The target was a lipocalin-like domain-containing protein from Phocaeicola coprophilus.

Target sequence: MKLKNLFAMTTIALSLIACSSNEPSDPAMEAAKAVANNYEGTFKMYVMNNNVGESAMTVQIKDQKDGKVSLEIPETGSGSMVMSAFSLTDVLVTQNGENYTLSKADTSLVAGNTNLKIQDFTGTVSGSNAQFKMSVTPGSMPMAITCEFTTTQ

Starting minibinder: DLLEELAGLSPEEVAAALRREGVDPAEIYDEVLERPDFTQEQKERLVVGMAMEYFRRLREEAQ

Predicted starting complex, target first:
């Protein structure tokens, strides 16, 4: 849906600013397409700055076809610190030259049978390289796990 | 003092002790962080042990 209808001098400018765009060559649509790929790398988990687990994995960034992407994060960790696979949806992508910034407001989701609170998500993509981090709080845990993914160099 | 005994343990040993005593990590978390006599390293080891025990409980509930 495009919002391009303008009814007065003051409302014309406001309507253009508020316009949501899904047109061909929409920057958000092109950015989502550009970053969609499989990224091989290492997922690290920290509790109070202590590394509590590392997993080699492939994270898939999927184009949602609405100017946003989803991150498909497989099961992570080992031993006693295993998190179920989950999908972080509706991630925004902004292009700055050859670099793309991924962003997502704090949210909650279900991974397997566990609620996850996701906070402080940030990410970047440049070519075949991706990096992101977030704080994940499973269930009612009193502390968060800091998660970082970095493509293998 | 239970917390002092836990502070001398590895994270794995802390998790096992919390499991054995039936202590919910959420009940002691704030006290651990606020203990002025614990070093930062001791607090970190305790919190890692609490996280390990919490994950064990989550997996057990899913089975």
């Amino acid at each position: 849906m495009k919002l391009k209808n303008l009814f007065a001098m003051t409302t014309i400018a406001l309507s253009l600013i508020a316009c949501s765009s899904n047109e061909p060559s929409d920057p958000a649509m092109e950015a989502a397409k550009a970053v969609a790929n499989n990224y091989e790398g290492t997922f690290k988990m920290y509790v109070m700055n202590n590394n509590v687990g590392e997993s080699a994995m492939t994270v898939q960034i999927k184009d949602q076809k609405d100017g946003k992407v989803s991150l498909e994060i497989p099961e992570t960790g080992s031993g006693s610190m295993v998190m179920s696979a989950f999908s972080l949806t509706d991630v925004l992508v902004t292009q700055n030259g050859e670099n793309y910034t991924l962003s997502k407001a704090d949210t909650s989701l279900v991974a397997g049978n566990t609620n996850l609170k996701i906070q402080d998500f940030t990410g970047t993509v440049s070519g075949s390289n991706a990096q992101f981090k977030m704080s994940v709080t499973p269930g009612s845990m009193p502390m968060a796990i800091t998660c970082e993914f970095t493509t293998t160099q | 003092d239970l917390l002092e005994e836990l502070a001398g343990l590895s994270p794995e040993e802390v998790a096992a002790a919390l499991r054995r005593e039936g202590v919910d990590p959420a009940e002691i978390y704030d006290e651990v962080l606020e203990r002025p006599d614990f070093t930062q390293e001791q607090k970190e080891r305790l919190v890692v042990g609490m996280a390990m025990e919490y994950f064990r409980r989550l997996r057990e509930e899913a089975q």

Nothing here was measured; the structures and the effects on binding are all computed predictions.

## Variant 1: K43F and M50Y

Once K43F and M50Y were in the sequence, predicted affinity was far lower than for the starting design. On the binder's fourth helix, K43 had only grazed target M48, and M50 target M143. With both made aromatic, the binder could not be placed reliably, leaving no contacts to explain the loss.

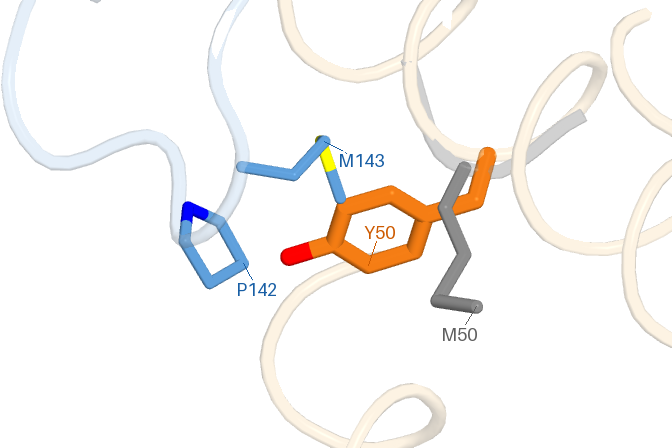
M50Y near target P142 and M143, with the old side chain gray, the new one orange and target residues blue. Only one of the repeated predictions is pictured each time, with dashes for its possible hydrogen bonds; the text follows the consensus of the predictions, so the two can differ.

## Variant 2: Y54W and A62Y

The thing to know about Y54W with A62Y is that it weakened the modelled interaction. Binder Y54 had rested against target S140 and M141, hydrogen bonding to both. Tryptophan kept that packing and reached target P142, but bonded to the target's P138 backbone instead. Binder Y62 gained a hydrogen bond to the backbone of target N113. The indole may have been too bulky, though its effect was not isolated.

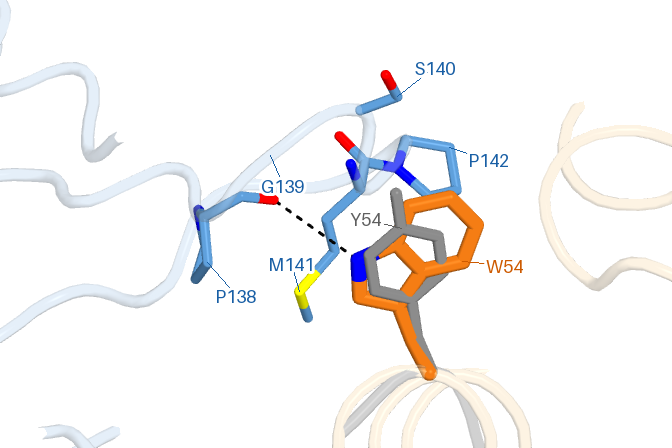
Y54W beside target P138, S140, M141 and P142.

## Variant 3: Y29I and F55W

There was reason to expect that Y29I and F55W made binding neither stronger nor weaker. Isoleucine, on the binder's third helix, covered target P142 and M143 as tyrosine had. Binder W55 kept most of phenylalanine's hydrophobic partners and hydrogen bonded to the backbone of target S80 and V82. Those gains may have been offset nearby, where binder Y54 lost a hydrogen bond to target S140 and binder R59 left target S80.

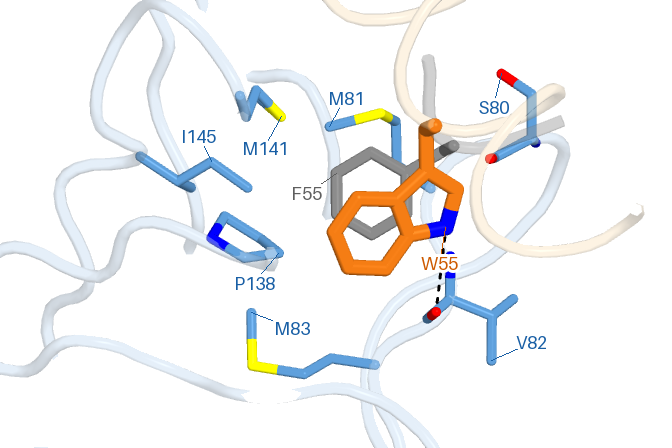
F55W among target S80, M81, V82, M83 and P138.

## Variant 4: Y29R and Q40K

The Y29R and Q40K variant was predicted to bind far less avidly than the best design so far, still the starting one. No dependable complex emerged. Binder Q40 had hardly reached target M48, so the likelier culprit was the charge at position 29, where tyrosine had lain against nonpolar target P142 and M143.

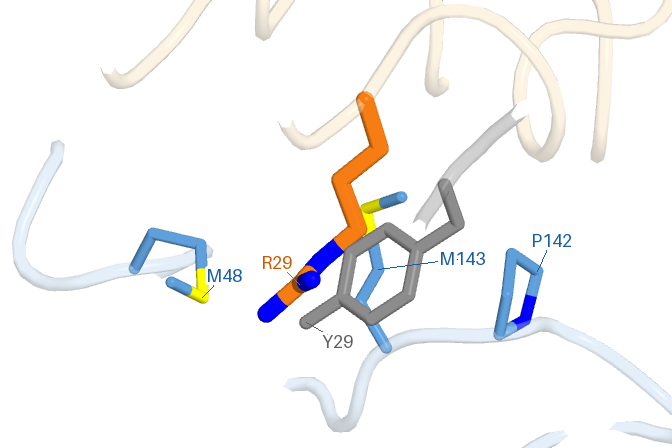
Y29R near target M48, P142 and M143.

## Variant 5: Y54F and F55R

Together, Y54F and F55R appeared to have little effect on predicted binding. Binder F54 gave up the tyrosine's hydrogen bonds but stayed against target S140 and M141, suggesting those bonds were dispensable. Binder R55 lost target M83 and I145, yet still lay along target M81, P138 and M141 and bonded to the V82 backbone. Arginine's aliphatic stem can supply some hydrophobic packing.

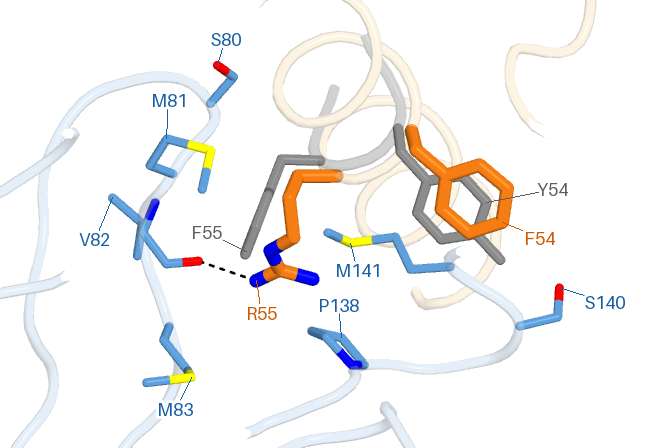
Y54F and F55R with target M81, V82, P138, S140 and M141.

## Variant 6: A26S and Y29E

With A26S and Y29E in place, computed affinity fell sharply. Binder A26 and Y29 had both leaned on target P142, and their replacements gave no trustworthy binding mode. A proline ring offers nothing to a hydroxyl or carboxylate, so the cost of stripping water from them may have gone unrepaid.

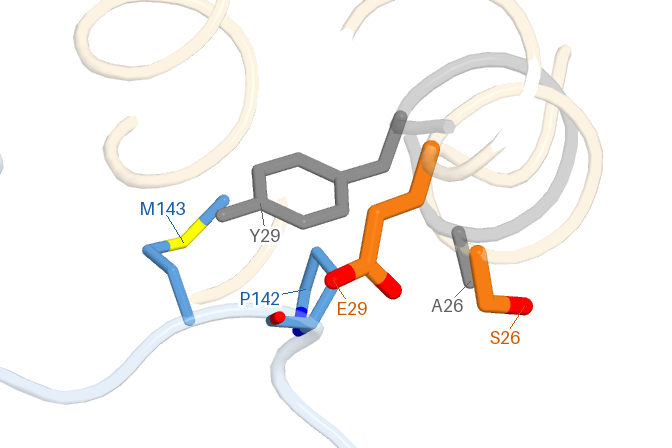
A26S and Y29E beside target P142 and M143.

## Variant 7: V48H and M52S

The main point about V48H with M52S is that it greatly weakened the predicted interaction. Binder V48 had sat on target strand residues V47, N50 and V52. Histidine lost target V47 and hydrogen bonded to target N50, which lost its bond to binder E44. Binder S52 exchanged packing on target M81 for a hydrogen bond to target S80. Polar contacts seemed a poor trade for hydrophobic cover.

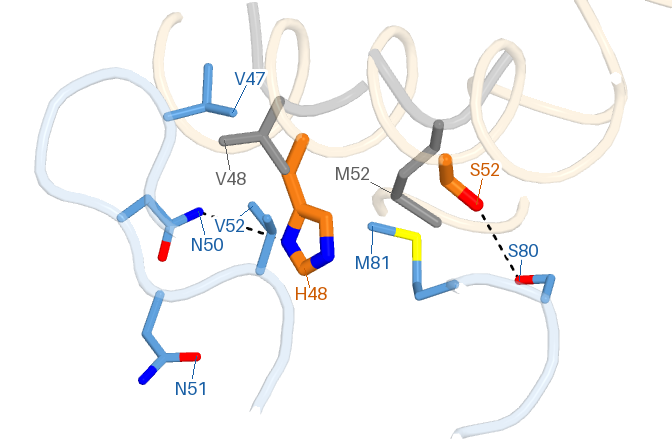
V48H and M52S with target V47, N50, V52, S80 and M81.

## Variant 8: K43R and Y54R

There was reason to expect much weaker binding from K43R and Y54R. Binder R43 made no lasting contact where lysine had brushed target M48. Binder R54 kept only target M141, without the tyrosine's hydrogen bonds, and binder L33 came away from target M48. A long, charged side chain probably suited position 54 poorly, although either edit could have contributed.

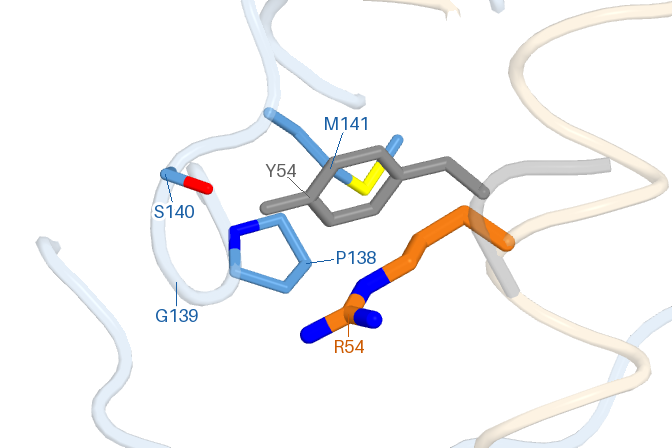
Y54R beside target P138, G139, S140 and M141.

## Variant 9: V47A and V48I

The V47A and V48I variant was predicted to bind more avidly than the best design so far. Binder A47 kept target M48 but lost M143, while binder I48 met the same target V47, N50 and V52 as before. Binder L33 and A51 also shed packing, so the contacts did not explain the gain; redistributing bulk may have seated the helix better. Both edits were carried forward.

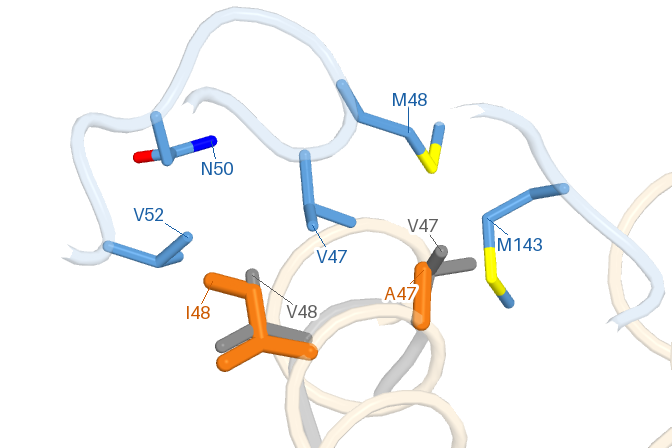
V47A and V48I against target V47, M48, N50, V52 and M143.

## Variant 10: K43E

K43E appeared to impair modelled binding relative to the new best design so far. Glutamate, like lysine, only skimmed target M48. The contacts offered no explanation, but a charge reversal at the rim evidently mattered.

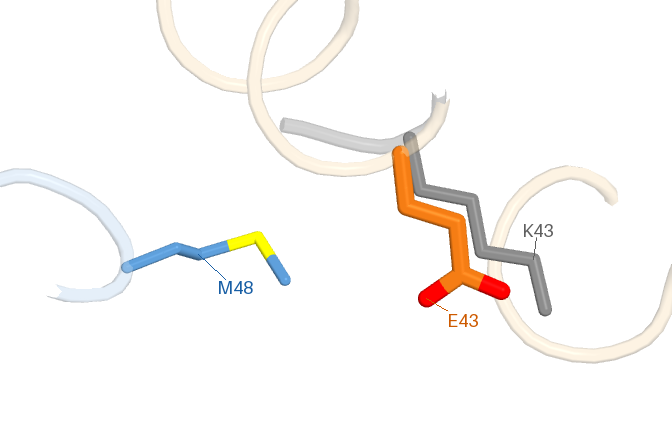
K43E near target M48.

## Variant 11: E44R and Y54W

Once E44R and Y54W were introduced, predicted affinity was much lower. Binder E44 had packed against target M48 and hydrogen bonded to target N50; arginine did neither. Binder W54 retained only target M141, losing the tyrosine's other packing and its hydrogen bonds. The loss plausibly came from loosening two separate patches at once.

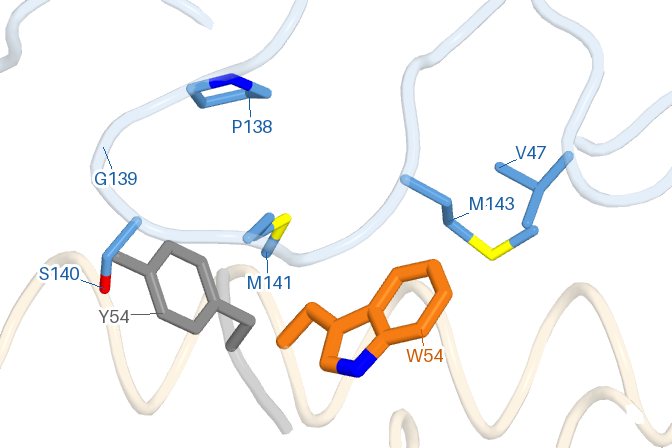
Y54W with target P138, G139, S140 and M141.

## Variant 12: Y29F and F55R

What mattered about Y29F with F55R was that it severely weakened the computed interaction. Binder F29 kept target P142 and M143 and added M48. This time, however, binder R55 left phenylalanine's hydrophobic cluster for target S80, and binder M52 lost target M81. Compared with variant 5, this suggested that arginine was tolerated only when its surroundings kept it against the methionines.

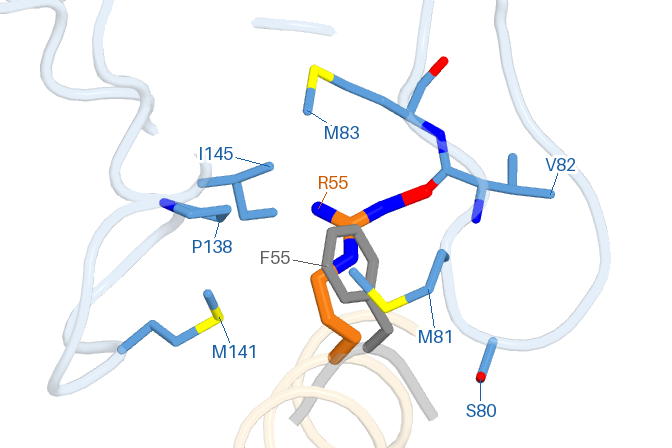
F55R with target S80, M81, V82, M83 and M141.

## Variant 13: F55M

There was reason to expect that F55M made binding stronger. Methionine kept target M81, M83 and M141, gave up V82 and I145, and picked up P138. Binder A51, M52 and L58 gained packing on target M81, S80 and P138 respectively, although binder Y54 lost a hydrogen bond to target S140. A flexible hydrophobic chain may have let its neighbours settle against the target loops better than a rigid ring did. The edit was kept.

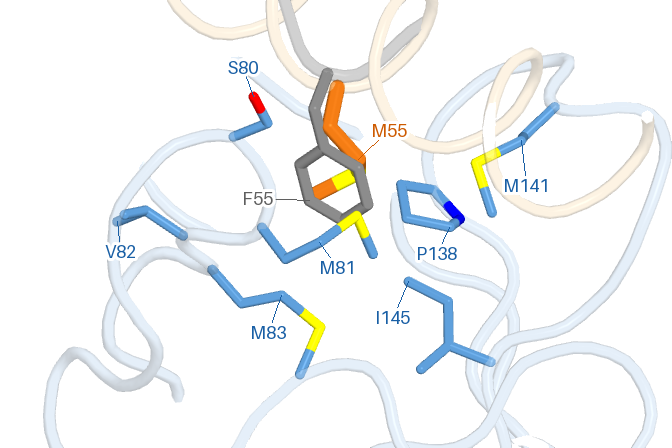
F55M among target M81, M83, P138 and M141.

## Variant 14: Y29V and M52L

The Y29V and M52L variant was expected to bind much less avidly than the best design so far. Binder V29 reached target P142 but no longer M143, which isoleucine had managed in variant 3. Binder L52 kept target M81 and lost S80, while binder A51 slipped off target M81. Both replacements may simply have lacked reach.

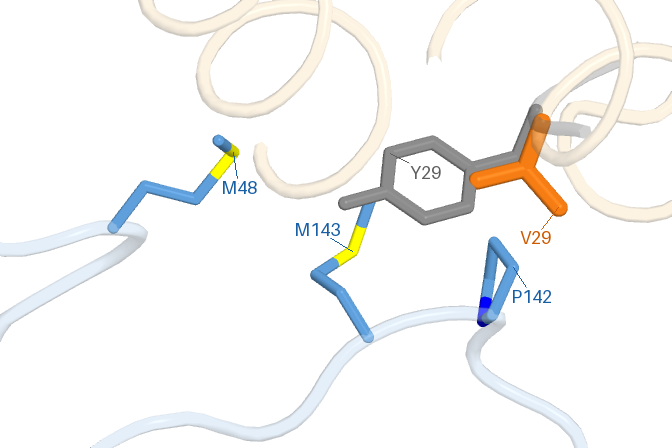
Y29V near target M48, P142 and M143.

## Variant 15: Y29R and A51K

Y29R and A51K appeared to impair predicted binding severely, and no convincing arrangement of the chains was found. Binder A51 had been tucked against target M81 and M141, probably with little room for lysine or its charge. Arginine again replaced the tyrosine covering target P142 and M143, so neither edit could be blamed alone.

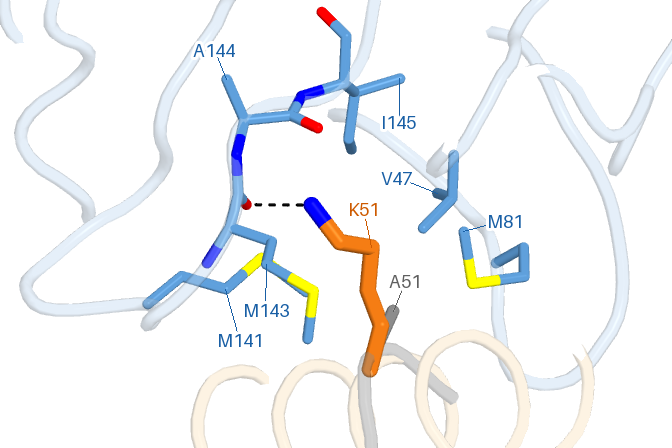
A51K with target V47, M81, M141 and M143.

## Variant 16: I48V and R59K

After I48V and R59K, computed affinity was about unchanged. Valine met the same target strand residues as isoleucine. Binder K59 lost arginine's hydrogen bonds to the backbone of target G79 and S80, while binder Y29 gained target M48. Neither those bonds nor the extra carbon at position 48 seemed essential. The best design so far retained I48 and R59.

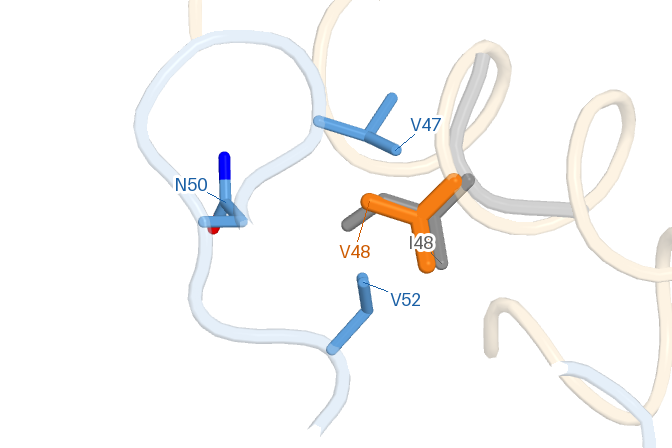
I48V against target V47, N50 and V52.

## Variant 17: A51E and M55N

The thing to note about A51E with M55N is that it greatly weakened the modelled interaction. Binder A51 and M55 had shared target M81 and M141. The variant had no reliable placement, presumably because charged and polar groups would be costly to bury among those methionines.

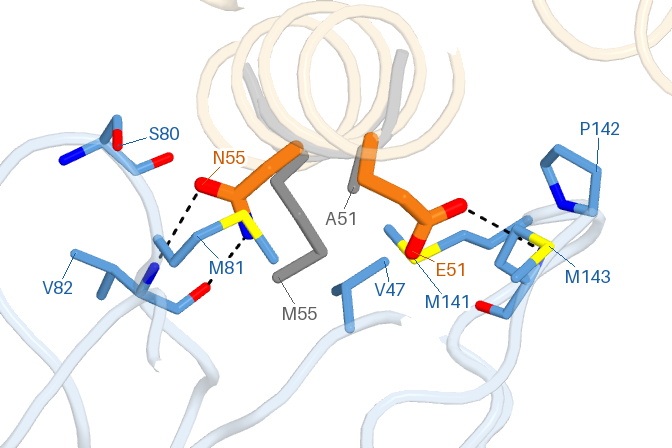
A51E and M55N with target V47, M81, V82 and M141.

## Variant 18: L33M and Y54T

There was reason to expect stronger binding from L33M and Y54T. Binder L33 had by now no stable contact, whereas methionine reached target M48. Binder T54 kept target M141 but surrendered S140 and the backbone hydrogen bonds, and binder L58 gained target G139. The added reach at 33, the reduced bulk at 54, or both may have helped. Both edits were kept.

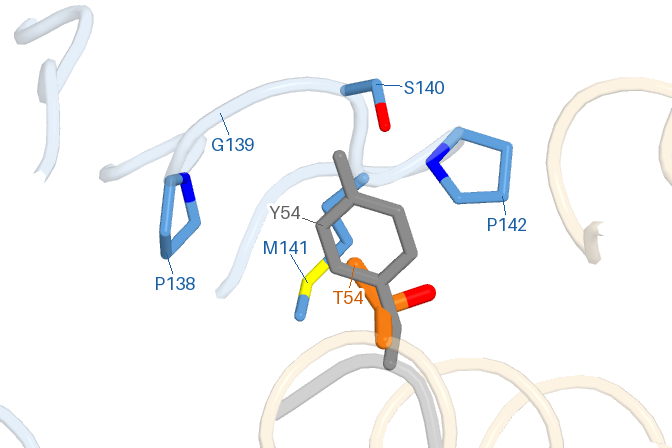
Y54T beside target G139, S140 and M141.

## The final design

The best design overall was variant 18, carrying L33M, V47A, V48I, Y54T and F55M. It was predicted to bind far better than the start, with a confidently modelled interface.

Final sequence: DLLEELAGLSPEEVAAALRREGVDPAEIYDEVMERPDFTQEQKERLAIGMAMETMRRLREEAQ

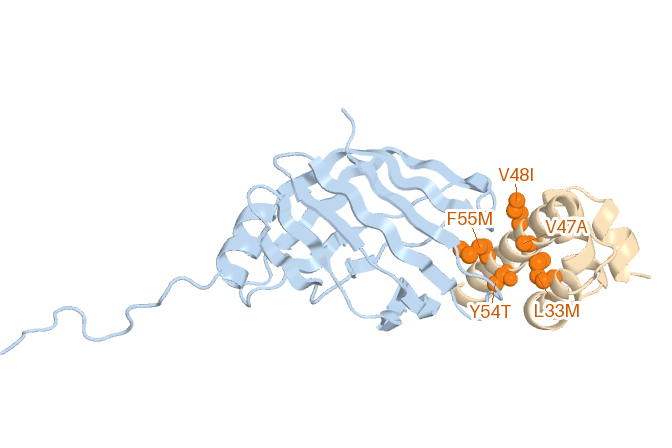
The final complex, with the target pale blue, the binder pale orange and side chains that differ from the start as orange spheres.

## What the target wants from a binder

The predictions favored a hydrophobic helical face fitted to the target's methionine-rich loops. At its centre, binder position 55 did best with methionine against target M81, M83, P138 and M141, the only gain traced to a single edit. Around it, the favored binder had a small alanine at 51, methionine at 52, leucine at 58 and a compact threonine at 54, where tyrosine's hydrogen bonds were not required.

Elsewhere on the binder, the predictions favored a residue at 29 large and nonpolar enough to cover both target P142 and M143, and isoleucine or valine at 48 against the target strands. Binder M33, E44 and A47 gathered around target M48, with E44 also hydrogen bonding to target N50.

The changes to avoid, mostly inferred from paired edits, were charge at binder 29 or 51, polar residues at 48 and 52, tryptophan or arginine at 54, and charge reversal at 43 or 44. Polar side chains at 55 were unreliable. New hydrogen bonds did not by themselves improve predicted binding, which seemed to depend more on nonpolar side chains of suitable length and flexibility.